# Shaping a nanobody against a YqcC-like domain

This site on a YqcC-like domain-containing protein from Orbaceae mixes acidic side chains with aromatic and aliphatic ones, spread over helices and loops. A binder has to cover the oily surface while leaving nearby carboxylates either wet or paired, because burying an unpartnered charge is costly.

The structures and outcomes here are all computed: a model's judgment of the predicted interface settles each comparison, and nothing is measured at the bench.

Target sequence: MNNFNQQFSQLLNDIEQEMQRIGLWQVVPPKPDAFLSEQPFAIDTMHSYQWLQWIFLPRMRAIIDANGDIPRNFSLHPYFEECLKEDMQVIIFLQLIKKLDELVKA

Starting nanobody: EVQVVESGGGLVQPGGSLRLSCAASGFTSSFRHVLIGWYRQAPGNQHERVAIIKPIDITKYPDSVKGRFTISRDNAKNTGYLQMNSLKSEDTAVYYCATLIVDGGFVLERYWGQGTQVTVSS

In silico complex, binder last:
């Protein structure tokens, strides 16, 4: 695993751990129909943190496990900040999302 | 060209009500997939979001307006609304509507109106 993929993978683990600590990590998945969304972030079917847990993290980890190329043209932080800005518990979570954006900005 | 136009502002006494409208046009994507936010700025203050509504009809409000303000949308008319009840002098501000669009690159784009003045004064 190259240095970029190592750093990316570690950030994903840090994000998962933080989501668990602040209570955003769910045990029960969204309804199956929610996964049929064709919109970015599944904005028509999921909360921001559900898309992260149930779509983004698994897809990125699958790419890393297959030694594939991580997409480099996304910016997650503005969306998550807008969705979660009233919650004081999300400060560290949003910082981790911003670090992920900074890593892919190259 | 995406355009956002607010209307419905004005002068109202404390305890009164106003309904703001946010008419949007020029989208290449469907309005039903757009987020609509209402923000306000009083002189000397930073912008404050007072309401947001997502396509899945999830709404959020800060404590300062919770229970008094209600955001809604009419997707057939490409219009968002902010119903403001029990208005207080501290609600005096310019109110801005923003439409928030996410494309396939996961980049959030904000399209702002020019604002509508709300003044709460006895």
């Amino acid at each position: 695993m190259n240095n970029f993929n190592q750093q990316f993978s570690q950030l994903l683990n840090d994000i998962e751990q933080e989501m668990q600590r602040i209570g955003l990590w769910q045990v029960v998945p969204p309804k199956p129909d929610a996964f049929l969304s064709e919109q970015p972030f599944a904005i028509d079917t999921m909360h921001s943190y559900q898309w992260l847990q149930w779509i983004f993290l698994p897809r990125m980890r699958a790419i890393i496990d297959a030694n594939g190329d991580i997409p480099r043209n996304f910016s997650l932080h503005p969306y998550f900040e807008e969705c979660l800005k009233e919650d004081m518990q999300v400060i560290i979570f949003l910082q981790l999302i911003k670090k992920l954006d900074e890593l892919v900005k190259a | 060209e995406v355009q956002v136009v607010e209307s419905g502002g004005g002068l109202v006494q404390p305890g009164g009500s106003l309904r703001l409208s946010c008419a949007a046009s020029g989208f290449t994507s469907s309005f039903r997939h757009v987020l609509i936010g209402w923000y306000r700025q009083a002189p000397g203050n930073q912008h404050e979001r007072v309401a947001i509504i997502k396509p899945i009809d999830i709404t959020k409000y800060p404590d300062s307006v919770k229970g008094r303000f209600t955001i809604s949308r009419d997707n057939a008319k490409n219009t968002g609304y902010l119903q403001m009840n029990s208005l207080k002098s501290e609600d005096t501000a310019v109110y801005y509507c923003a439409t928030l669009i996410v494309d396939g690159g996961f980049v959030l784009e904000r399209y702002w109106g020019q604002g509508t003045q709300v003044t709460v004064s006895s």

Residues are numbered sequentially along each chain, without an antibody numbering scheme.

At the start, the nanobody's Tyr39, Arg49, Ile52, Leu100 and Arg110 surround target Glu82. Its first two binding loops, CDR1 and CDR2, meet the target loop running from Gln39 to His47, while CDR3 lies against a patch that includes target Phe41, Trp51 and Phe74. Each trial mutates the working design, meaning the best design so far, and is compared with it. Mutations are always in the nanobody.

## Trial 1: Ile52→Glu

Ile52→Glu, in CDR2, is predicted to diminish binding severely. The isoleucine rests against target Glu82, and with glutamate in its place the model cannot position the nanobody reliably. There are no new contacts to inspect, but repulsion between neighboring carboxylates is a likely cause. Ile52 stays.

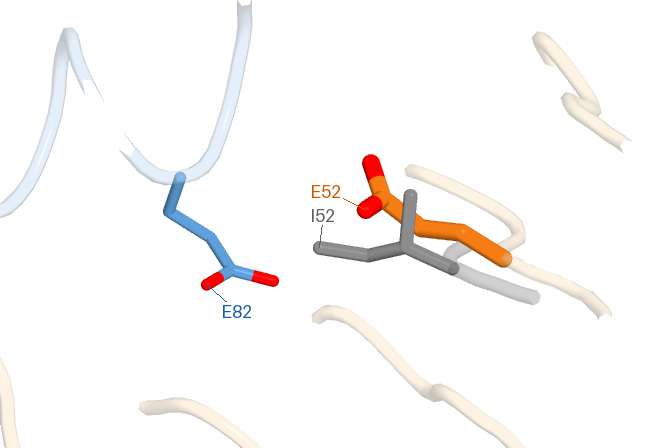
Ile52→Glu beside target Glu82, with the old side chain in gray, the new one in orange and the target in blue. Only one of the repeated predictions is pictured each time, with dashes for its possible hydrogen bonds; the description keeps to bonds found in a majority of the models.

## Trial 2: Val102→Pro and Phe106→Trp

With Val102→Pro and Phe106→Trp in CDR3, the modelled interface improves. Proline keeps valine's contacts with target Pro40 and Phe41 and adds Ile43. Tryptophan holds on to target Phe41, Trp51 and Phe74, gives up Pro40, and reaches Phe56 and Met60, while its backbone hydrogen-bonds to that of target Ser75. Nearby, binder Val107 gains contact with target Phe74, and binder Leu108 loses target Pro78.

The larger indole ring plausibly fills this hydrophobic pocket more completely, although a paired change cannot show which mutation is responsible. Both enter the working design.

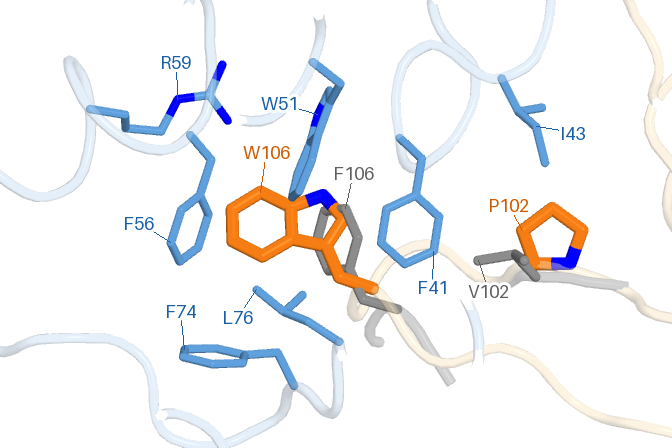
Val102→Pro and Phe106→Trp among target Phe41, Ile43, Trp51, Phe56 and Phe74.

## Trial 3: Pro55→Leu and Ile56→Phe

The CDR2 pair Pro55→Leu and Ile56→Phe is computed to be unfavorable. Leucine retains proline's contact with target Ile43 and adds Asp44. In the working design, Ile56 lies along target Asp44, Thr45, Met46 and His47, whereas phenylalanine meets only Asp44. Binder His33 also loses target Asp44, though binder Leu108 regains target Pro78. The bulkier pair seems to follow the target loop less closely, and neither mutation is kept.

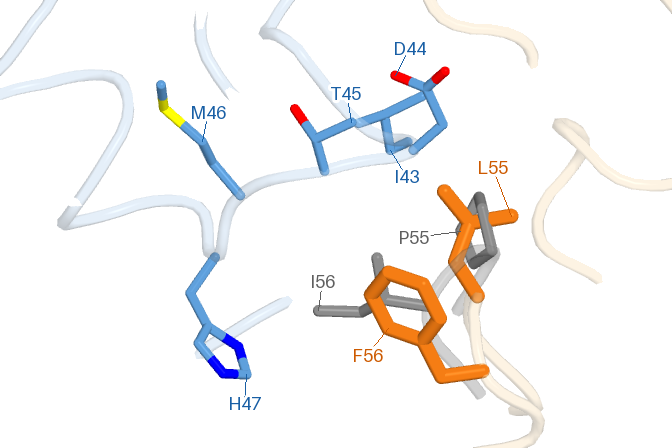
Pro55→Leu and Ile56→Phe along the target loop from Ile43 to His47.

## Trial 4: Pro55→Gln

Pro55→Gln makes the nanobody less likely to bind, by the model. Like leucine, glutamine touches target Asp44 as well as Ile43, so lost contacts do not explain the result. Proline restricts the backbone, and it may hold CDR2 in a shape that fits the target. The working design keeps it.

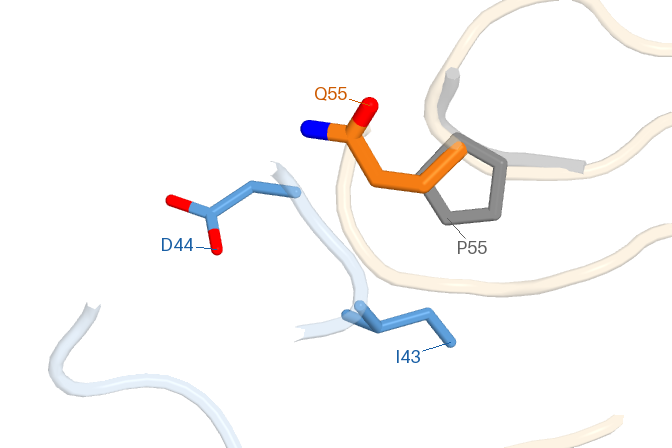
Pro55→Gln next to target Ile43 and Asp44.

## Trial 5: Val107→Leu

Val107→Leu, in CDR3, is predicted to be neutral. Valine leans on target Phe74, and the longer leucine extends to Ser75 too, while binder Leu108 recovers target Pro78. Touching more residues need not improve a design, perhaps because such contacts bury little extra surface. Val107 remains.

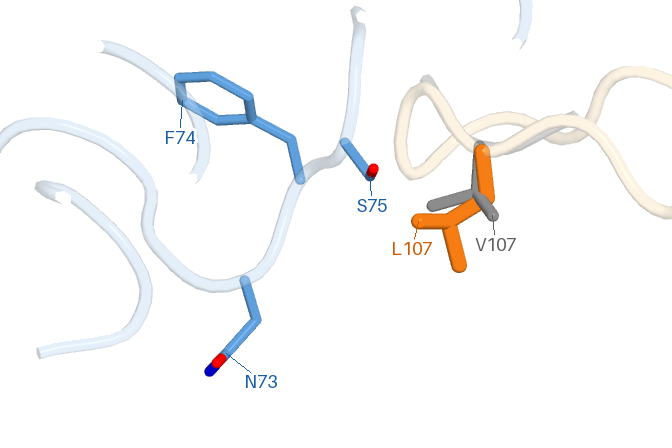
Val107→Leu alongside target Asn73, Phe74 and Ser75.

## Trial 6: Arg110→Gln

Arg110→Gln, late in CDR3, leaves predicted binding about the same. Arginine's salt bridge to target Glu82 disappears, and glutamine only grazes target Pro78, which binder Leu108 again contacts. The bridge appears dispensable, possibly because framework residues Tyr39 and Arg49 of the binder already give that carboxylate polar partners. With no gain, the mutation is dropped.

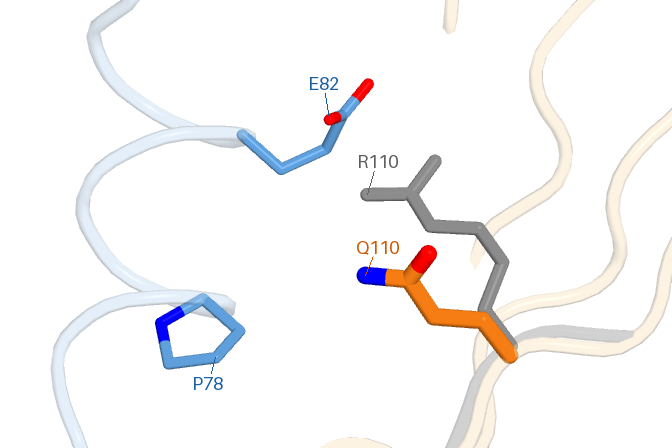
Arg110→Gln near target Pro78 and Glu82.

## Trial 7: Trp106→Phe

When Trp106→Phe restores the original CDR3 residue, the modelled interface deteriorates sharply. Phenylalanine preserves the contacts with target Trp51, Phe56 and Phe74 and the backbone bond to Ser75, but loses Phe41 and Met60. Binder Pro102 also parts from target Ile43. New contacts from binder Leu35, Tyr39 and Leu108, to target Tyr79, Lys85 and Phe41 respectively, do not compensate.

Because Pro102 is still present, this reversal isolates the value of tryptophan, whose fused rings probably span a pocket too wide for phenylalanine. Trp106 stays.

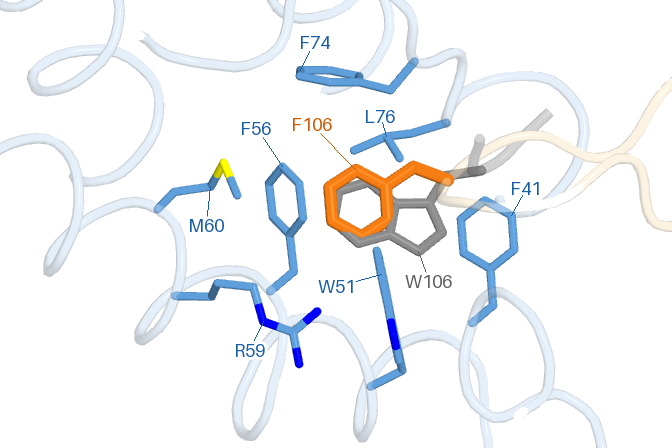
Trp106→Phe amid target Phe41, Trp51, Phe56, Met60 and Phe74.

## Trial 8: Ile56→Phe and Gly104→Arg

Together, Ile56→Phe in CDR2 and Gly104→Arg in CDR3 are computed to make little difference. With Pro55 in place, phenylalanine covers the same target stretch as isoleucine, Asp44 to His47, which supports the idea that proline organizes this loop. Glycine only brushes target Pro40, whereas arginine hydrogen-bonds to the backbone of target Glu38. Binder His33 picks up target Ile43, and binder Leu108 target Pro78.

The mutations could each be neutral, or their effects could cancel. Neither is carried forward.

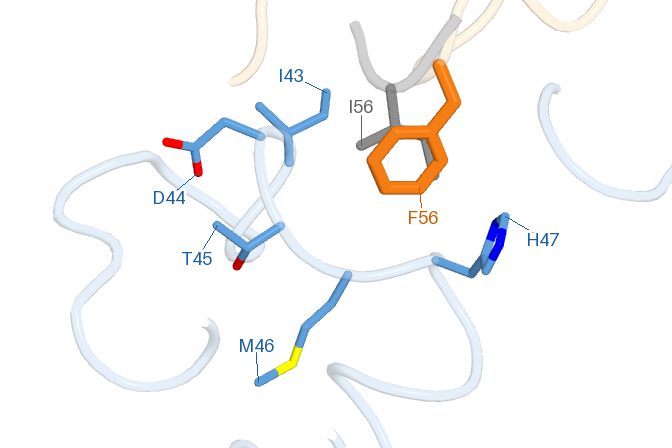
Ile56→Phe against target Asp44, Thr45, Met46 and His47.

## Trial 9: Leu100→Lys

Leu100→Lys, near the start of CDR3, is predicted to be deleterious. Lysine lies against target Glu82 as leucine does and adds a salt bridge to it, but binder Arg110 loses its own. One ion pair thus replaces another, probably at the price of stripping water from a charge in a sheltered spot. Leu100 is retained.

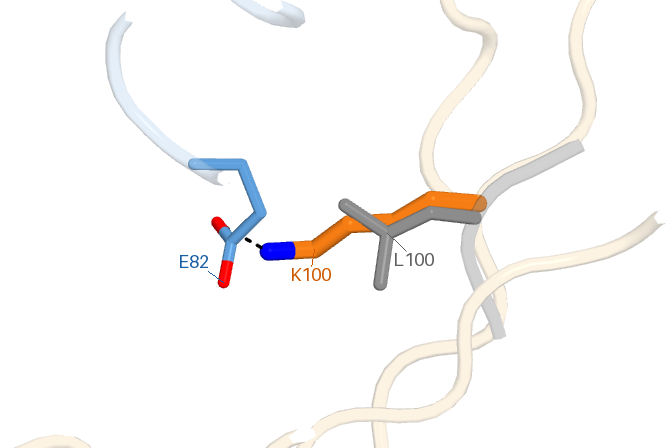
Leu100→Lys beside target Glu82.

## Trial 10: Gly104→Phe and Leu108→Tyr

Combining Gly104→Phe and Leu108→Tyr in CDR3 makes the design far less likely to bind, by the model. Beforehand, glycine sits at the edge of target Pro40 and leucine rests on target Tyr79. Afterward, no dependable binding arrangement emerges. Either new ring might crowd the interface or distort the loop, but the cause cannot be assigned. Both mutations are discarded.

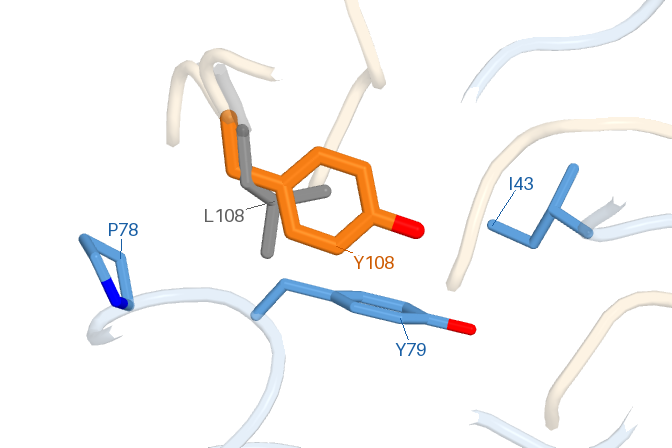
Leu108→Tyr with target Ile43, Pro78 and Tyr79.

## Trial 11: Leu100→Thr

Leu100→Thr is computed to be strongly unfavorable. The shorter, more polar threonine loses leucine's contact with target Glu82 and finds no lasting partner, although binder Leu108 gains target Phe41. Lysine, which preserves that packing, does less harm, suggesting that this position needs enough hydrocarbon length to reach the target. The working design is unchanged.

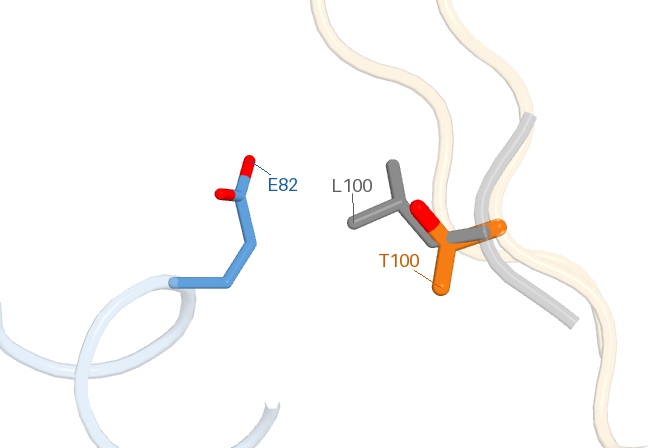
Leu100→Thr shown with target Glu82.

## Trial 12: Pro55→Tyr

Pro55→Tyr is predicted to diminish binding. Tyrosine trades proline's contact with target Ile43 for one with Asp44. Meanwhile binder His33 loses target Asp44, and binder Ile56 loses target Thr45. Aliphatic, polar and aromatic replacements have now all appeared in poorer designs, which points to a need for proline's compact, constrained ring. Pro55 stays.

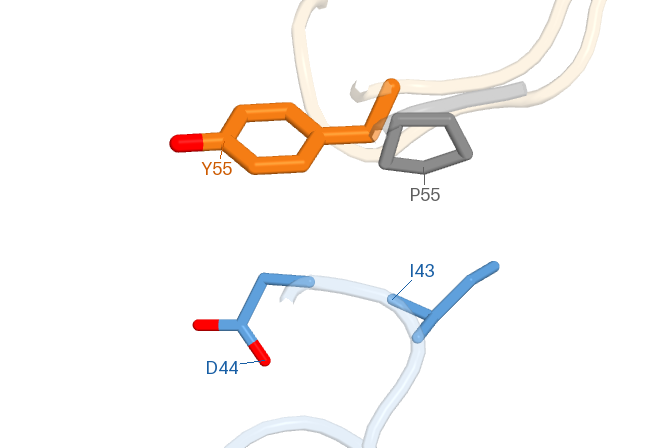
Pro55→Tyr near target Ile43 and Asp44.

## Trial 13: His33→Tyr

With His33→Tyr in CDR1, the modelled interface holds roughly steady. Tyrosine sits against target Gln39 and Asp44, as histidine does, but lacks its hydrogen bond to Gln39. That bond may be worth little, as is common where water can substitute for a partner. His33 is kept.

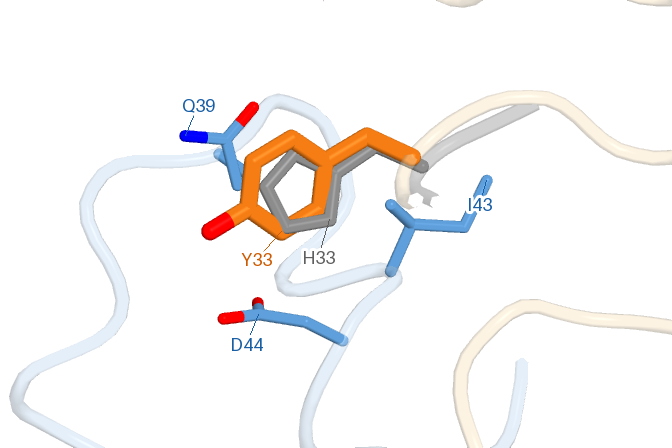
His33→Tyr facing target Gln39, Ile43 and Asp44.

## Trial 14: Gly104→Gln

Gly104→Gln, in CDR3, is predicted to boost binding. Where glycine hardly reaches target Pro40, glutamine settles against it and hydrogen-bonds to the backbone of target Glu38. Binder Val107 loosens its contact with target Phe74.

Arginine makes a similar hydrogen bond in trial 8, without the packing and without a net gain. Glutamine's advantage may lie in providing both interactions, though the second mutation in that trial blurs the comparison. Gln104 joins the working design.

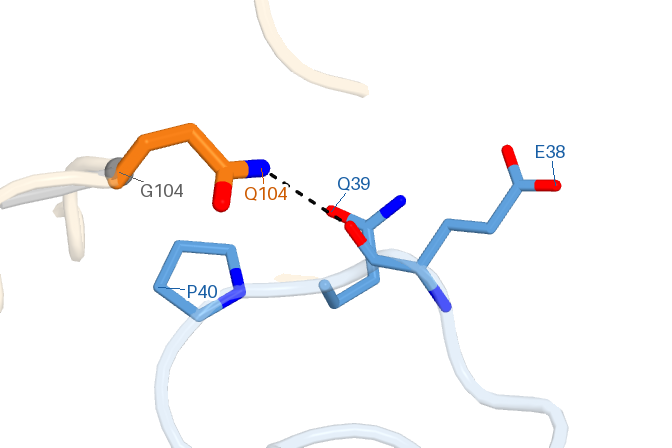
Gly104→Gln beside target Glu38, Gln39 and Pro40.

## Trial 15: Tyr61→Phe and Leu100→Val

Tyr61→Phe in CDR2, paired with Leu100→Val in CDR3, is predicted to be highly deleterious. Either ring at position 61 only skims target Glu86. Valine, like threonine, loses leucine's hold on target Glu82 and makes no stable contact in its place. Position 100 is therefore the likelier cause, which would mean that being hydrophobic is not enough without leucine's reach. Neither mutation is adopted.

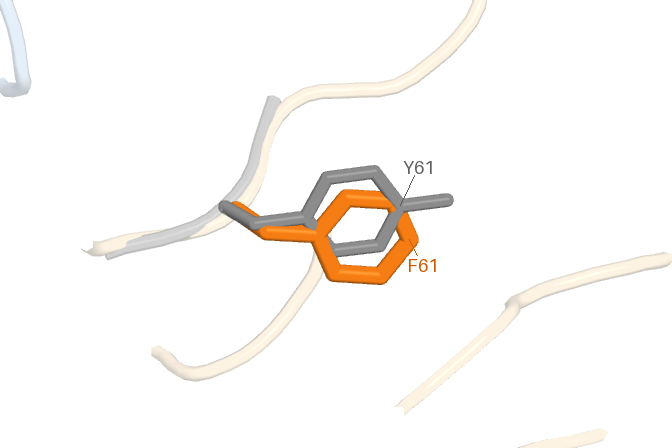
Tyr61→Phe, with no target residue close enough to be drawn.

## Trial 16: Leu100→Arg and Val107→Tyr

The modelled interface deteriorates greatly with Leu100→Arg and Val107→Tyr in CDR3. Arginine forms a salt bridge with target Glu82 but gives up leucine's packing against it. Tyrosine turns valine's glancing contacts with target Asn73, Phe74 and Ser75 into close ones, hydrogen-bonding to Asn73 and the Phe74 backbone. Elsewhere, binder His33 loses target Asp44, and binder Ile58 loses target His47.

The other results at position 100 cast suspicion on arginine, but tyrosine's own effect is unresolved. Both are set aside.

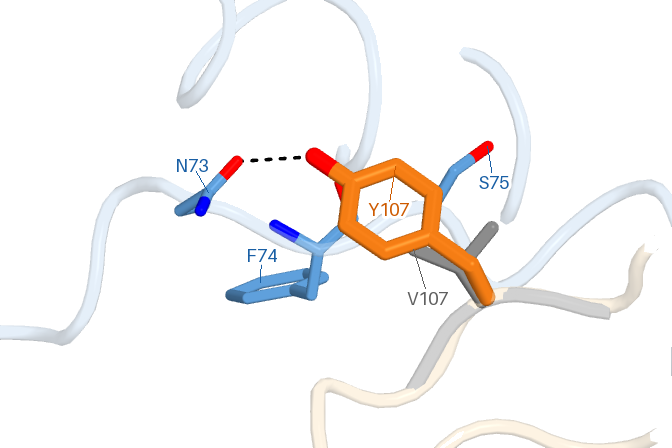
Val107→Tyr next to target Asn73, Phe74 and Ser75.

## Trial 17: His33→Asn

His33→Asn is computed to be neutral. Asparagine keeps histidine's hydrogen bond and packing with target Gln39 but no longer reaches Asp44. Taken with the tyrosine result, this suggests a tolerant CDR1 position. The working design retains histidine.

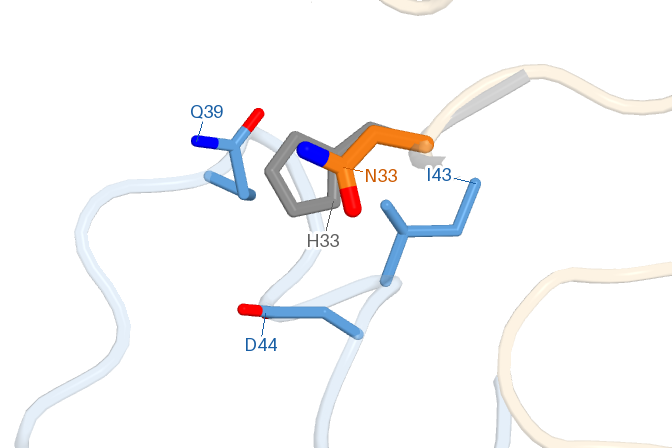
His33→Asn with target Gln39, Ile43 and Asp44.

## The resulting design

The best design overall comes from trial 14 and carries Val102→Pro, Gly104→Gln and Phe106→Trp, all in CDR3. Its interface is modelled with confidence, and it is predicted to be far more likely to bind than the starting nanobody.

Final sequence: EVQVVESGGGLVQPGGSLRLSCAASGFTSSFRHVLIGWYRQAPGNQHERVAIIKPIDITKYPDSVKGRFTISRDNAKNTGYLQMNSLKSEDTAVYYCATLIPDQGWVLERYWGQGTQVTVSS

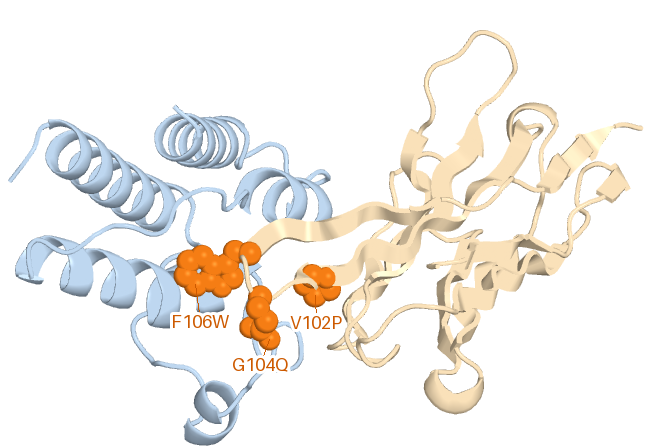
The whole final complex, with the target in pale blue, the nanobody in pale orange and the side chains that differ from the start as orange spheres.

## What this target wants from a binder

The predictions favor a large aromatic side chain in the pocket lined by target Phe41, Trp51, Phe56, Met60 and Phe74, where binder Trp106 does much better than phenylalanine. They also favor glutamine at binder position 104, able both to lie against target Pro40 and to bond with the Glu38 backbone. Binder Pro102 contacts the same target loop, though its separate benefit is unproven.

Around target Glu82, the model prefers aliphatic packing from binder Ile52 and Leu100, with polar partners supplied by binder Tyr39 and Arg49, which are never varied. Next to target Ile43, it prefers the compact ring of binder Pro55. The single mutations tried at binder positions 33, 107 and 110 change little.

The predictions argue against an acid at binder position 52, larger residues at 55, short or positively charged ones at 100, a smaller ring at 106, and aromatics at 104 and 108 together. Extra contacts and salt bridges do not reliably raise predicted binding on this surface, so the designs to favor are those that preserve the existing packing while adding to it.